Designing a minibinder against a RelE/ParE family toxin

The surface this binder covers is a patch of aromatic and aliphatic side chains, supplied largely by a helix and neighbouring strands and bordered by a lysine-rich loop. It belongs to a bacterial RelE/ParE family toxin from a type II toxin-antitoxin system. All structures and outcomes here are computed predictions, and none comes from an assay.

Target sequence: MPLNYLKSYDRLFRKLTSPQQENAVKAIDALIEFINTGKKPQGLGLKKVRSDYWEIRLSVKNRIIFEFKSDIINFAFVGSHNEVKKFLKGKD

The starting design is a three-helix minibinder of 92 residues: SLHEDIYAVEYAVLVYAREIAKAERAHARGGGGVSEKTVEAIGNVHEAILEILEMAKADPDISDDRIEQLRDLAVEAKRLHKARKELYRAGQ

The predicted pose of the binder on its target:
């Protein structure tokens, strides 16, 4: 399954602290490992948030948003719960 | 939570359905089969859906409509598991 990191994600990722960046990489790795094994890790927090958009948990306060469309995962956003809500309103 | 587990298996089935459709088209063109690990992954998700379904039946916060959706998802996961096994065997 091809992964793509949108420019919006890369910009936001670079603004994260080093520990937050590590957690983001681990969260994405956990999503891929879940798909590859069929075994869901604890704390993945996978949730459908719009028709083509999904969320996984980065931390207590932060989420990663991806679009899954046409067999491609497009990582689109990373940020706080409130910033995610604002991002998703633009996708209505 | 149980709701997060339901979202996770829904996402996995969506991914596997897309991957199997792609693999079926590739096989029809003389392409190779699929890996044994992919067959195991689908099997693991099917088992997870059955476990989630039993927990959902006992959970008063899970609606009857959601339980029916889980039943349908279990049927789909079983179908995908069989279809992926057939593709694996065809590629041996």
């Amino acid at each position: 399954m091809p992964l793509n990191y949108l420019k919006s994600y890369d910009r936001l990722f670079r603004k994260l602290t080093s520990p937050q960046q590590e957690n983001a990489v681990k969260a994405i790795d956990a999503l891929i490992e879940f798909i590859n094994t069929g075994k869901k890790p604890q704390g993945l927090g996978l949730k459908k948030v719009r028709s083509d958009y999904w969320e996984i948990r980065l931390s207590v306060k932060n989420r990663i948003i991806f679009e899954f469309k046409s067999d491609i995962i497009n990582f689109a956003f990373v940020g706080s719960h409130n910033e995610v809500k604002k991002f998703l309103k633009g996708k209505d | 939570s149980l709701h997060e587990d339901i979202y996770a298996v829904e996402y996995a089935v969506l991914v596997y359905a897309r991957e199997i459709a792609k693999a079926e088209r590739a096989h029809a063109r003389g392409g190779g089969g699929v890996s044994e690990k992919t067959v195991e992954a689908i099997g693991n998700v099917h088992e997870a859906i059955l476990e989630i379904l039993e927990m959902a039946k006992a959970d008063p916060d899970i609606s009857d409509d959601r339980i029916e959706q889980l039943r349908d998802l279990a049927v789909e996961a079983k179908r995908l598991h069989k279809a992926r096994k057939e593709l694996y065997r065809a590629g041996q």

Each candidate is made from the current lead, meaning the best design so far, and compared with it.

Q: What does A12Q do in the binder's first helix?

A: The candidate ranks far worse and is dropped. Ala12 rests against the target's Phe34, and with glutamine there the binder cannot be placed reliably. The site probably lacks room for a longer, polar side chain.

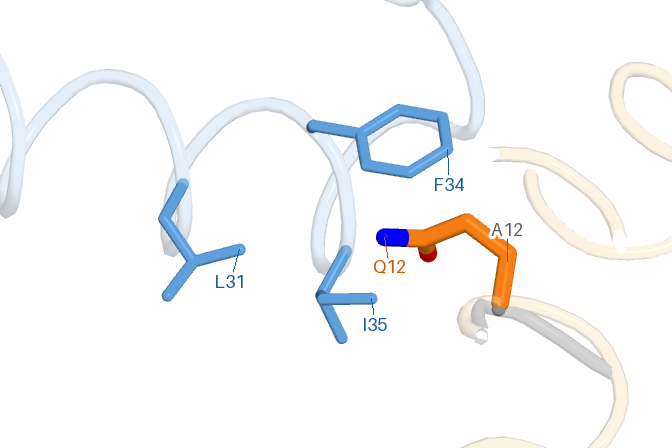
A12Q overlaid on the earlier design's pose, with the old side chain gray, the new one orange, and target Leu31, Phe34 and Ile35 blue. The close-ups each come from a single predicted structure, whose polar contacts are dashed; the text goes by what most predictions agree on, which may be fewer bonds.

Q: How does R89K fare in the third helix?

A: It ranks about the same, so the starting design stays. The mutation keeps the positive charge, and neither side chain makes lasting contact with the target.

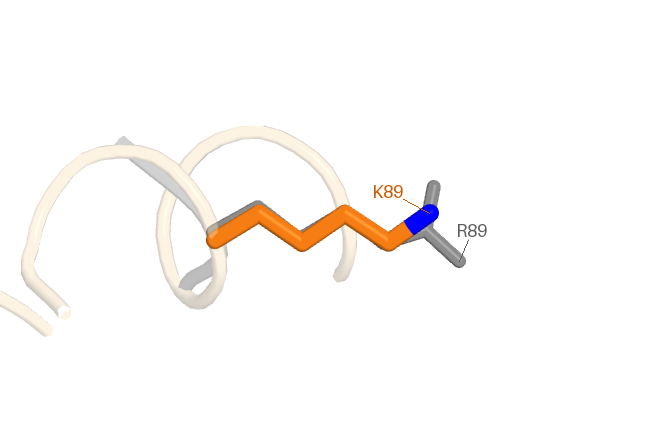
R89K, with no target residue near enough to draw.

Q: What follows from Y11F in the first helix?

A: The modelled interface improves greatly, making this the current lead. Tyr11 sits among the target's Leu31, Ile35, Leu46, Trp54, Phe66 and Phe68, and phenylalanine keeps these neighbours while adding Ile73. Removing the hydroxyl probably avoids the cost of burying a polar group in an oily pocket. The binder's Glu10 also gains a salt bridge to target Lys48 and contact with Trp54.

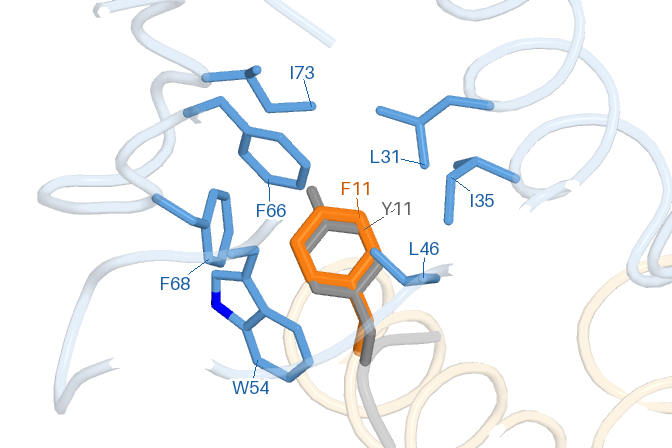
Y11F among target Leu31, Ile35, Leu46, Trp54, Phe66, Phe68 and Ile73.

Q: What if E10R reverses the charge next door?

A: The design ranks worse, and Glu10 stays. Glutamate pairs with the target's Lys48 and lies against Trp54. Arginine gives up both interactions and brings a positive charge near that lysine, so repulsion is a likely contributor.

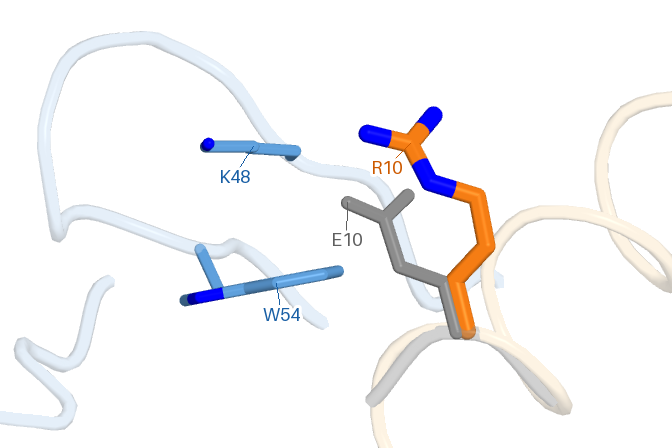
E10R beside target Lys48 and Trp54.

Q: And E10G at the same position?

A: The modelled interface deteriorates sharply, leaving no dependable binding arrangement, and glycine is rejected. It has no side chain to offer the target's Lys48 or Trp54, and its flexibility may also loosen the helix that carries the binder's Phe11.

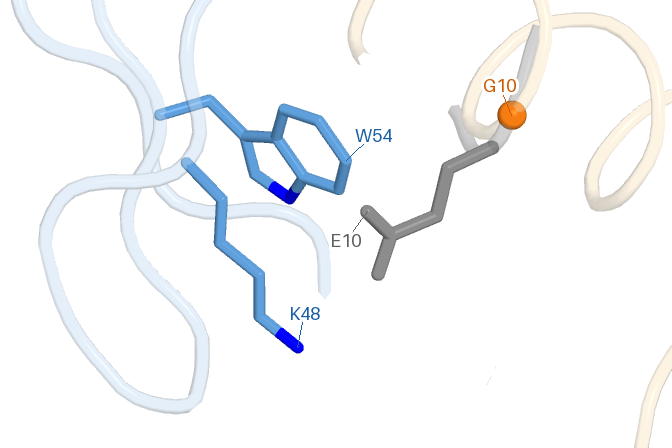
E10G beside target Lys48 and Trp54.

Q: How does Y7W/V15I, both in the first helix, compare?

A: The ranking hardly moves, and neither mutation is kept. Tryptophan lies along the target's Lys47 and Lys48 as tyrosine does. Ile15 retains valine's contacts with target Met1 and Phe68 but loses Ile35, while the binder's Glu19 settles against Met1. These small shifts may offset each other.

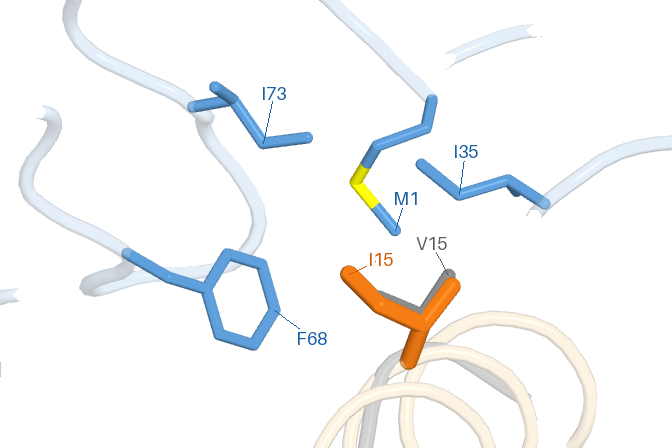
V15I with target Met1, Ile35, Phe68 and Ile73.

Q: What does E19L do farther along that helix?

A: It ranks level with the current lead, which stays. Glu19 only grazes the target's Met1, and leucine finds no consistent partner, so there seems to be little here to gain or lose.

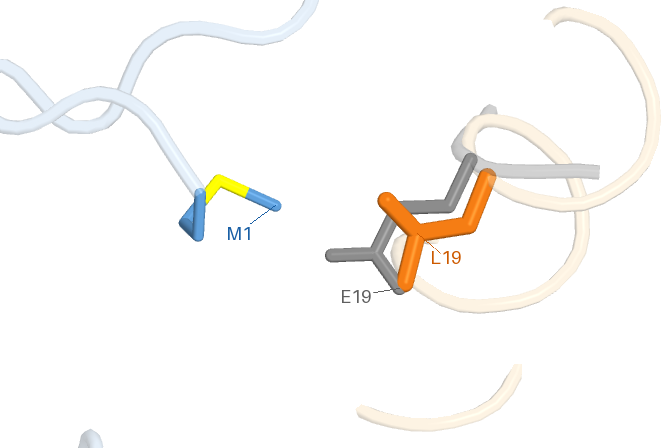
E19L near target Met1.

Q: What happens when Y7F removes another first-helix hydroxyl?

A: The ranking is essentially unchanged, and Tyr7 stays. Either ring rests on the target's Lys47 and Lys48, suggesting that the hydroxyl matters little. The salt bridge from binder Glu10 to Lys48 disappears without an evident penalty, so that bridge alone may not explain the value of glutamate.

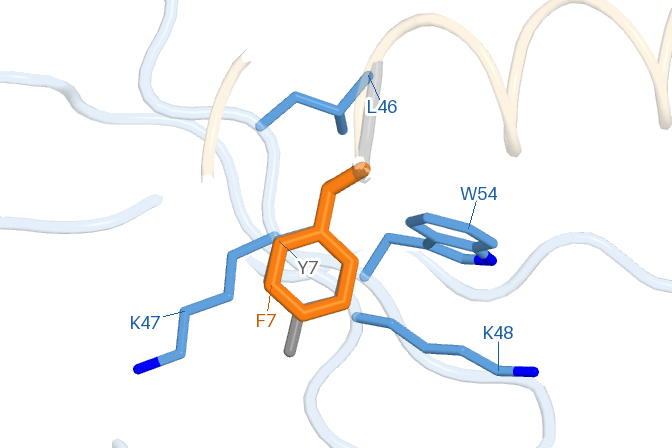
Y7F with target Leu46, Lys47, Lys48 and Trp54.

Q: How does the first-helix pair E10Y/Y16R fare?

A: This candidate ranks far worse and is discarded. In the current lead, Glu10 engages the target's Lys48 and Trp54, while Tyr16 leans on target Ile35 and hydrogen bonds to its backbone. With both replaced, the prediction settles on no trustworthy complex. Either mutation, or both, could be responsible.

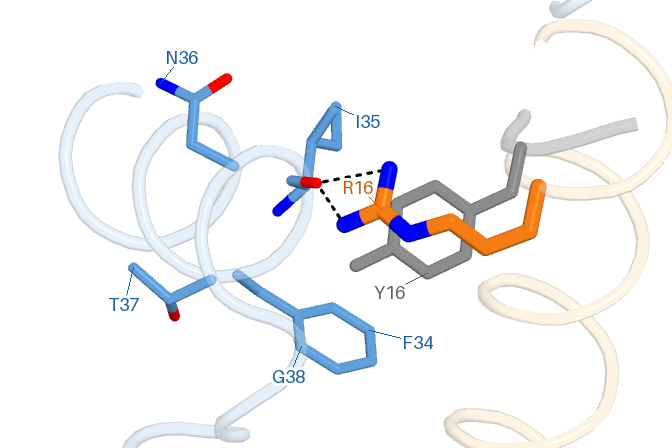
Y16R with target Phe34, Ile35, Asn36, Thr37 and Gly38.

Q: What comes of Y7D/E19L, toward opposite ends of the first helix?

A: The pair ranks about the same and is not adopted. Asp7 keeps tyrosine's contacts with the target's Lys47 and Lys48 and adds a hydrogen bond to the Lys48 backbone, while Leu19 makes fuller contact with target Met1. The binder's Glu4, Ala8 and Glu10 gain packing against target Lys47, Leu46 and Lys48 respectively, but its Val15 loses Ile35. Extra contacts do not guarantee a better rank.

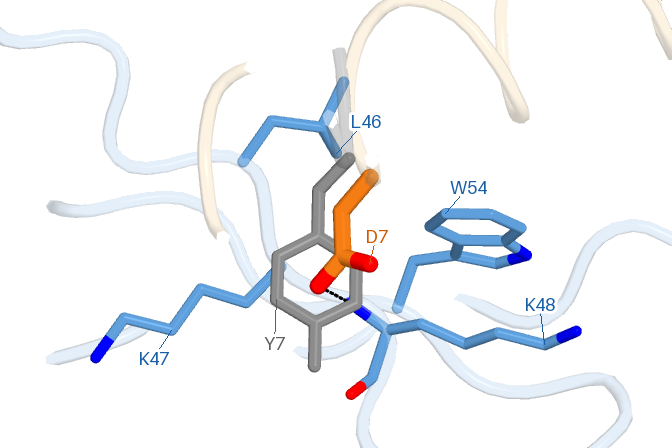
Y7D with target Leu46, Lys47, Lys48 and Trp54.

Q: What if A8L/F11L puts leucines on successive turns of that helix?

A: The result is roughly a tie, so the current lead stands. Leu11 holds the target's Leu46, Trp54 and Phe66 but no longer reaches Leu31, Ile35, Phe68 or Ile73. Leu8 keeps target Phe34 and trades Lys40 for Pro41 and Leu46. The binder's Glu4 and Tyr7 pick up target Gly45 and Leu46 respectively, while its Asn44 loses Lys39. Added bulk at position 8 may compensate for the smaller residue at 11.

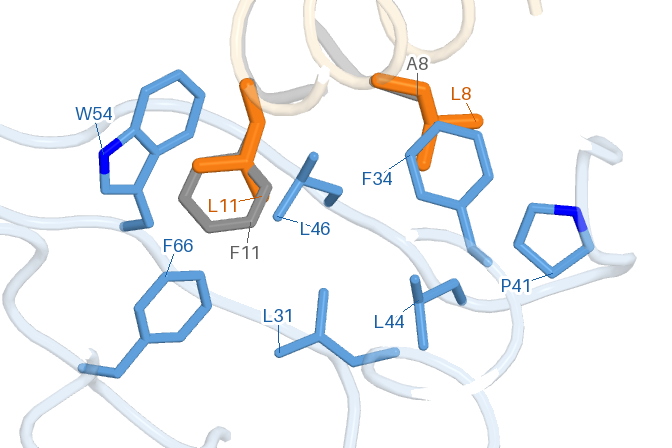
A8L/F11L with target Leu31, Phe34, Pro41, Leu44, Leu46, Trp54 and Phe66.

Q: How does Y7D/R84A, in the first and third helices, compare?

A: The modelled interface improves, and both mutations pass into the current lead. Asp7 touches the target's Lys47 and Lys48, as tyrosine does, and also hydrogen bonds to the Lys48 backbone. The binder's Glu4 gains contact with target Lys47, and its Ala8 with Leu46. Position 84 has no persistent target contact before or after.

Both mutations make the binder more negative, which plausibly suits the lysine-rich loop. Neither is tested alone, however, and Y7D brings no gain alongside E19L, so the credit belongs to the pair.

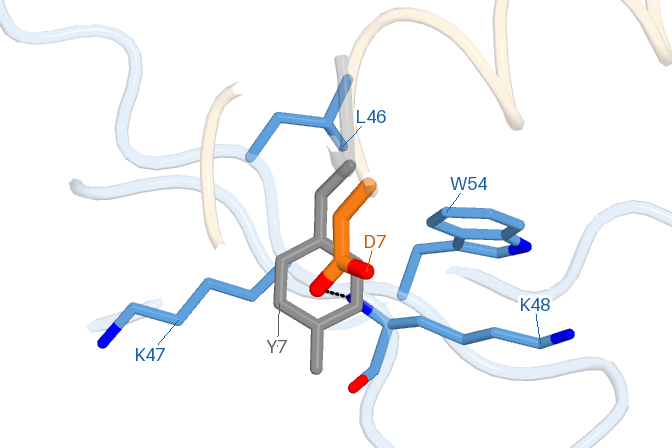
Y7D beside target Leu46, Lys47, Lys48 and Trp54.

Q: What does R18A do in the first helix?

A: It makes no real difference to the rank and is not kept. Arg18 lies against the target's Phe68 and forms a salt bridge with Asp71. Alanine retains only simple contact with Asp71, while binder Glu19 gains target Met1. The bridge may be worth little because water competes for its charges.

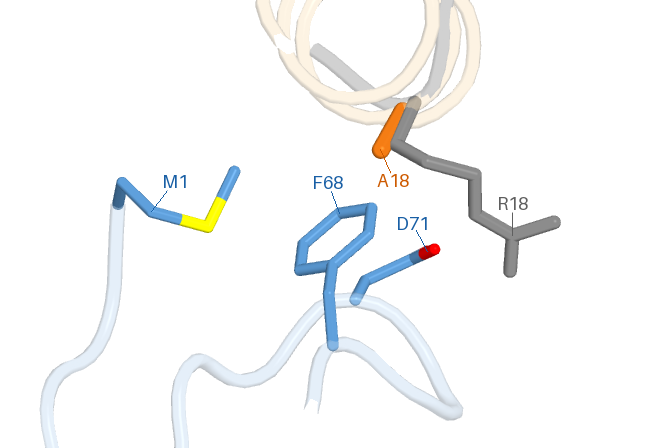
R18A with target Met1, Phe68 and Asp71.

Q: How does E19L behave in the first helix of this current lead?

A: The two designs rank alike, and glutamate stays. Glu19 just brushes the target's Met1 and Ile35, and leucine holds on to neither, consistent with a position at the fringe of the interface.

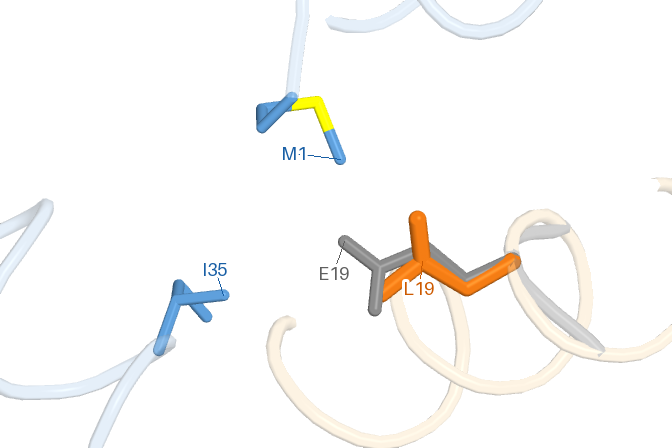
E19L near target Met1 and Ile35.

Q: What about L14M/R18A, one helical turn apart?

A: The ranking holds steady, and the current lead remains. Leu14 touches the target's Trp54, whereas methionine meets Phe68. Ala18 again gives up target Phe68 and the Asp71 salt bridge, and binder Ala8 loses target Leu46. The interface appears to tolerate this reshuffling.

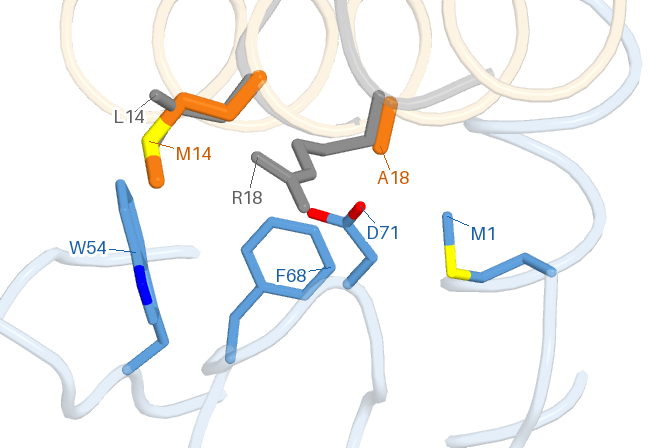
L14M/R18A with target Met1, Trp54, Phe68 and Asp71.

Q: What is the effect of H3D/L14A in the first helix?

A: This candidate ranks on a par with the current lead and is set aside. Neither histidine nor aspartate at position 3 engages the target consistently. Ala14 contacts target Phe68 in place of Trp54, which suggests that leucine's bulk is dispensable.

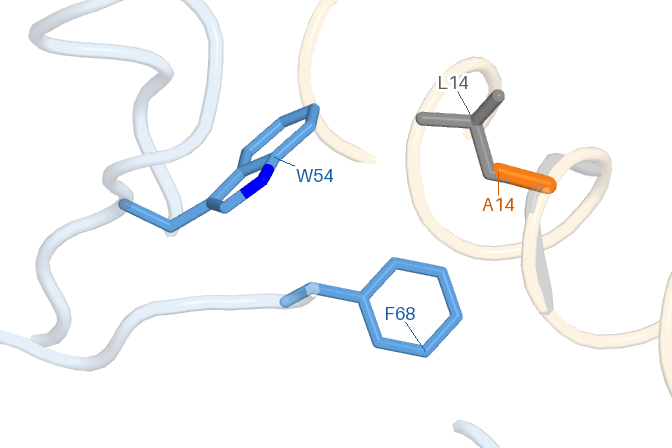
L14A with target Trp54 and Phe68.

Q: Where does R18A/L70I, in the first and third helices, rank?

A: It lands about even, and neither mutation is retained. Ala18 still touches the target's Asp71, without arginine's salt bridge or its contact with Phe68. At binder position 70, one aliphatic residue replaces another, neither with a regular partner on the target.

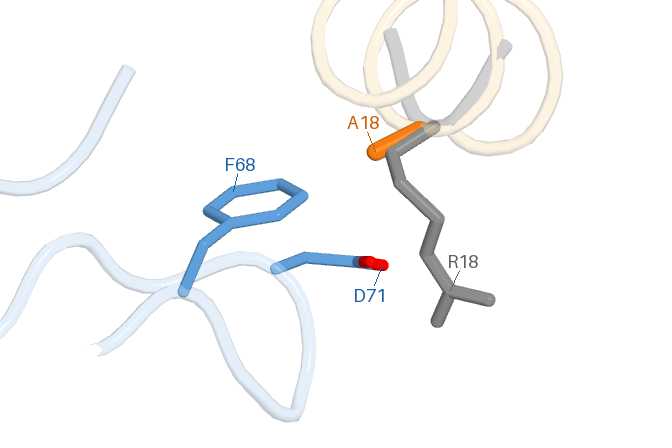
R18A with target Phe68 and Asp71.

Q: What happens with D7Q/V45Q in the first and second helices?

A: The modelled interface deteriorates, and the pair is dropped. Gln7 keeps target Lys47 and the hydrogen bond to the Lys48 backbone, but loses the negative charge and the packing against Lys48. Where Val45 rests on target Gly38, glutamine bonds to that backbone and reaches Phe34.

The binder's Tyr16 also gains a hydrogen bond to Gly38, but its Phe11, Leu14 and Val15 lose target Leu31, Trp54 and Ile35 respectively. The new polar bonds may not repay the lost packing and charge, though the effects of the two mutations cannot be separated.

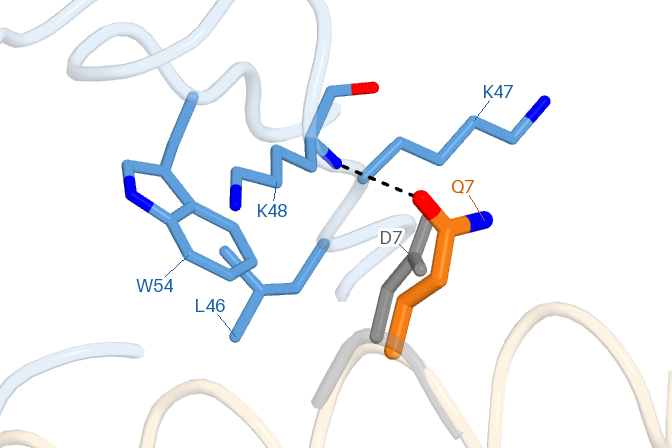
D7Q with target Leu46, Lys47, Lys48 and Trp54.

Q: What if L14F/E19W adds aromatic rings to the first helix?

A: The rank is much the same, so the current lead is kept. Phe14 exchanges the target's Trp54 for Phe68, and Trp19 lies against target Met1 and Ile35, which glutamate only skims. The contacts do not explain why this added packing brings no predicted gain.

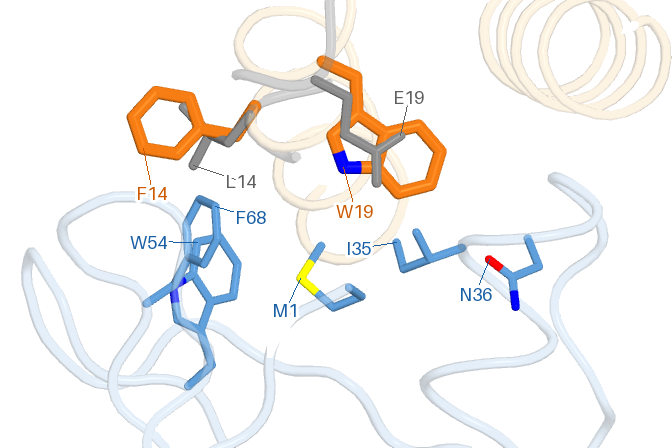
L14F/E19W with target Met1, Ile35, Asn36, Trp54 and Phe68.

The best design overall carries Y7D/Y11F/R84A, ranks far better than the start and has a confidently predicted interface.

Its sequence is: SLHEDIDAVEFAVLVYAREIAKAERAHARGGGGVSEKTVEAIGNVHEAILEILEMAKADPDISDDRIEQLRDLAVEAKRLHKAAKELYRAGQ

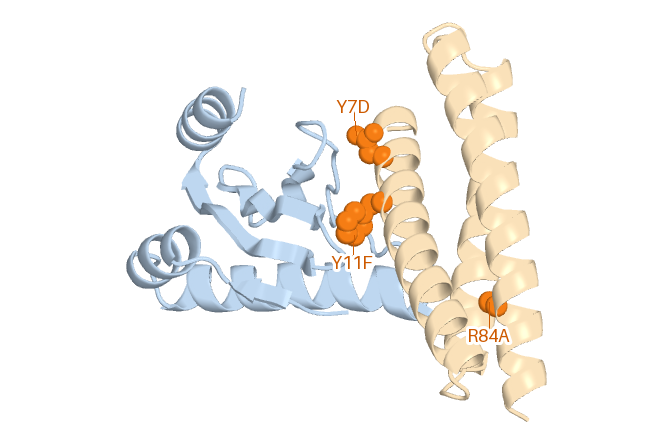
The whole final complex, with the target pale blue, the binder pale orange and side chains that differ from the start as orange spheres.

Q: What does this target want from a binder?

A: The predictions favor a helix that sets a nonpolar side chain into the pocket lined by the target's Leu31, Ile35, Leu46, Trp54, Phe66, Phe68 and Ile73. At binder position 11, phenylalanine ranks far above tyrosine, and leucine matches it when accompanied by Leu8. Around it, the binder's small Ala12 fits against target Phe34, while its Val15 and Tyr16 cover Ile35. From the second helix, Ala41, Asn44 and Val45 meet the target stretch from Thr37 to Lys39.

Along the lysine-rich loop, the predictions favor acidic residues. The binder's Glu4 pairs with target Lys47, Asp5 with Lys40 and Glu10 with Lys48, while Asp7, adopted together with Ala84, bonds to the Lys48 backbone. Binder positions 14, 18 and 19 tolerate the substitutions tried without benefiting from them. The changes to avoid are glutamine at position 12, a hydroxyl on the ring at 11, arginine or glycine at 10, and the combinations E10Y/Y16R and D7Q/V45Q.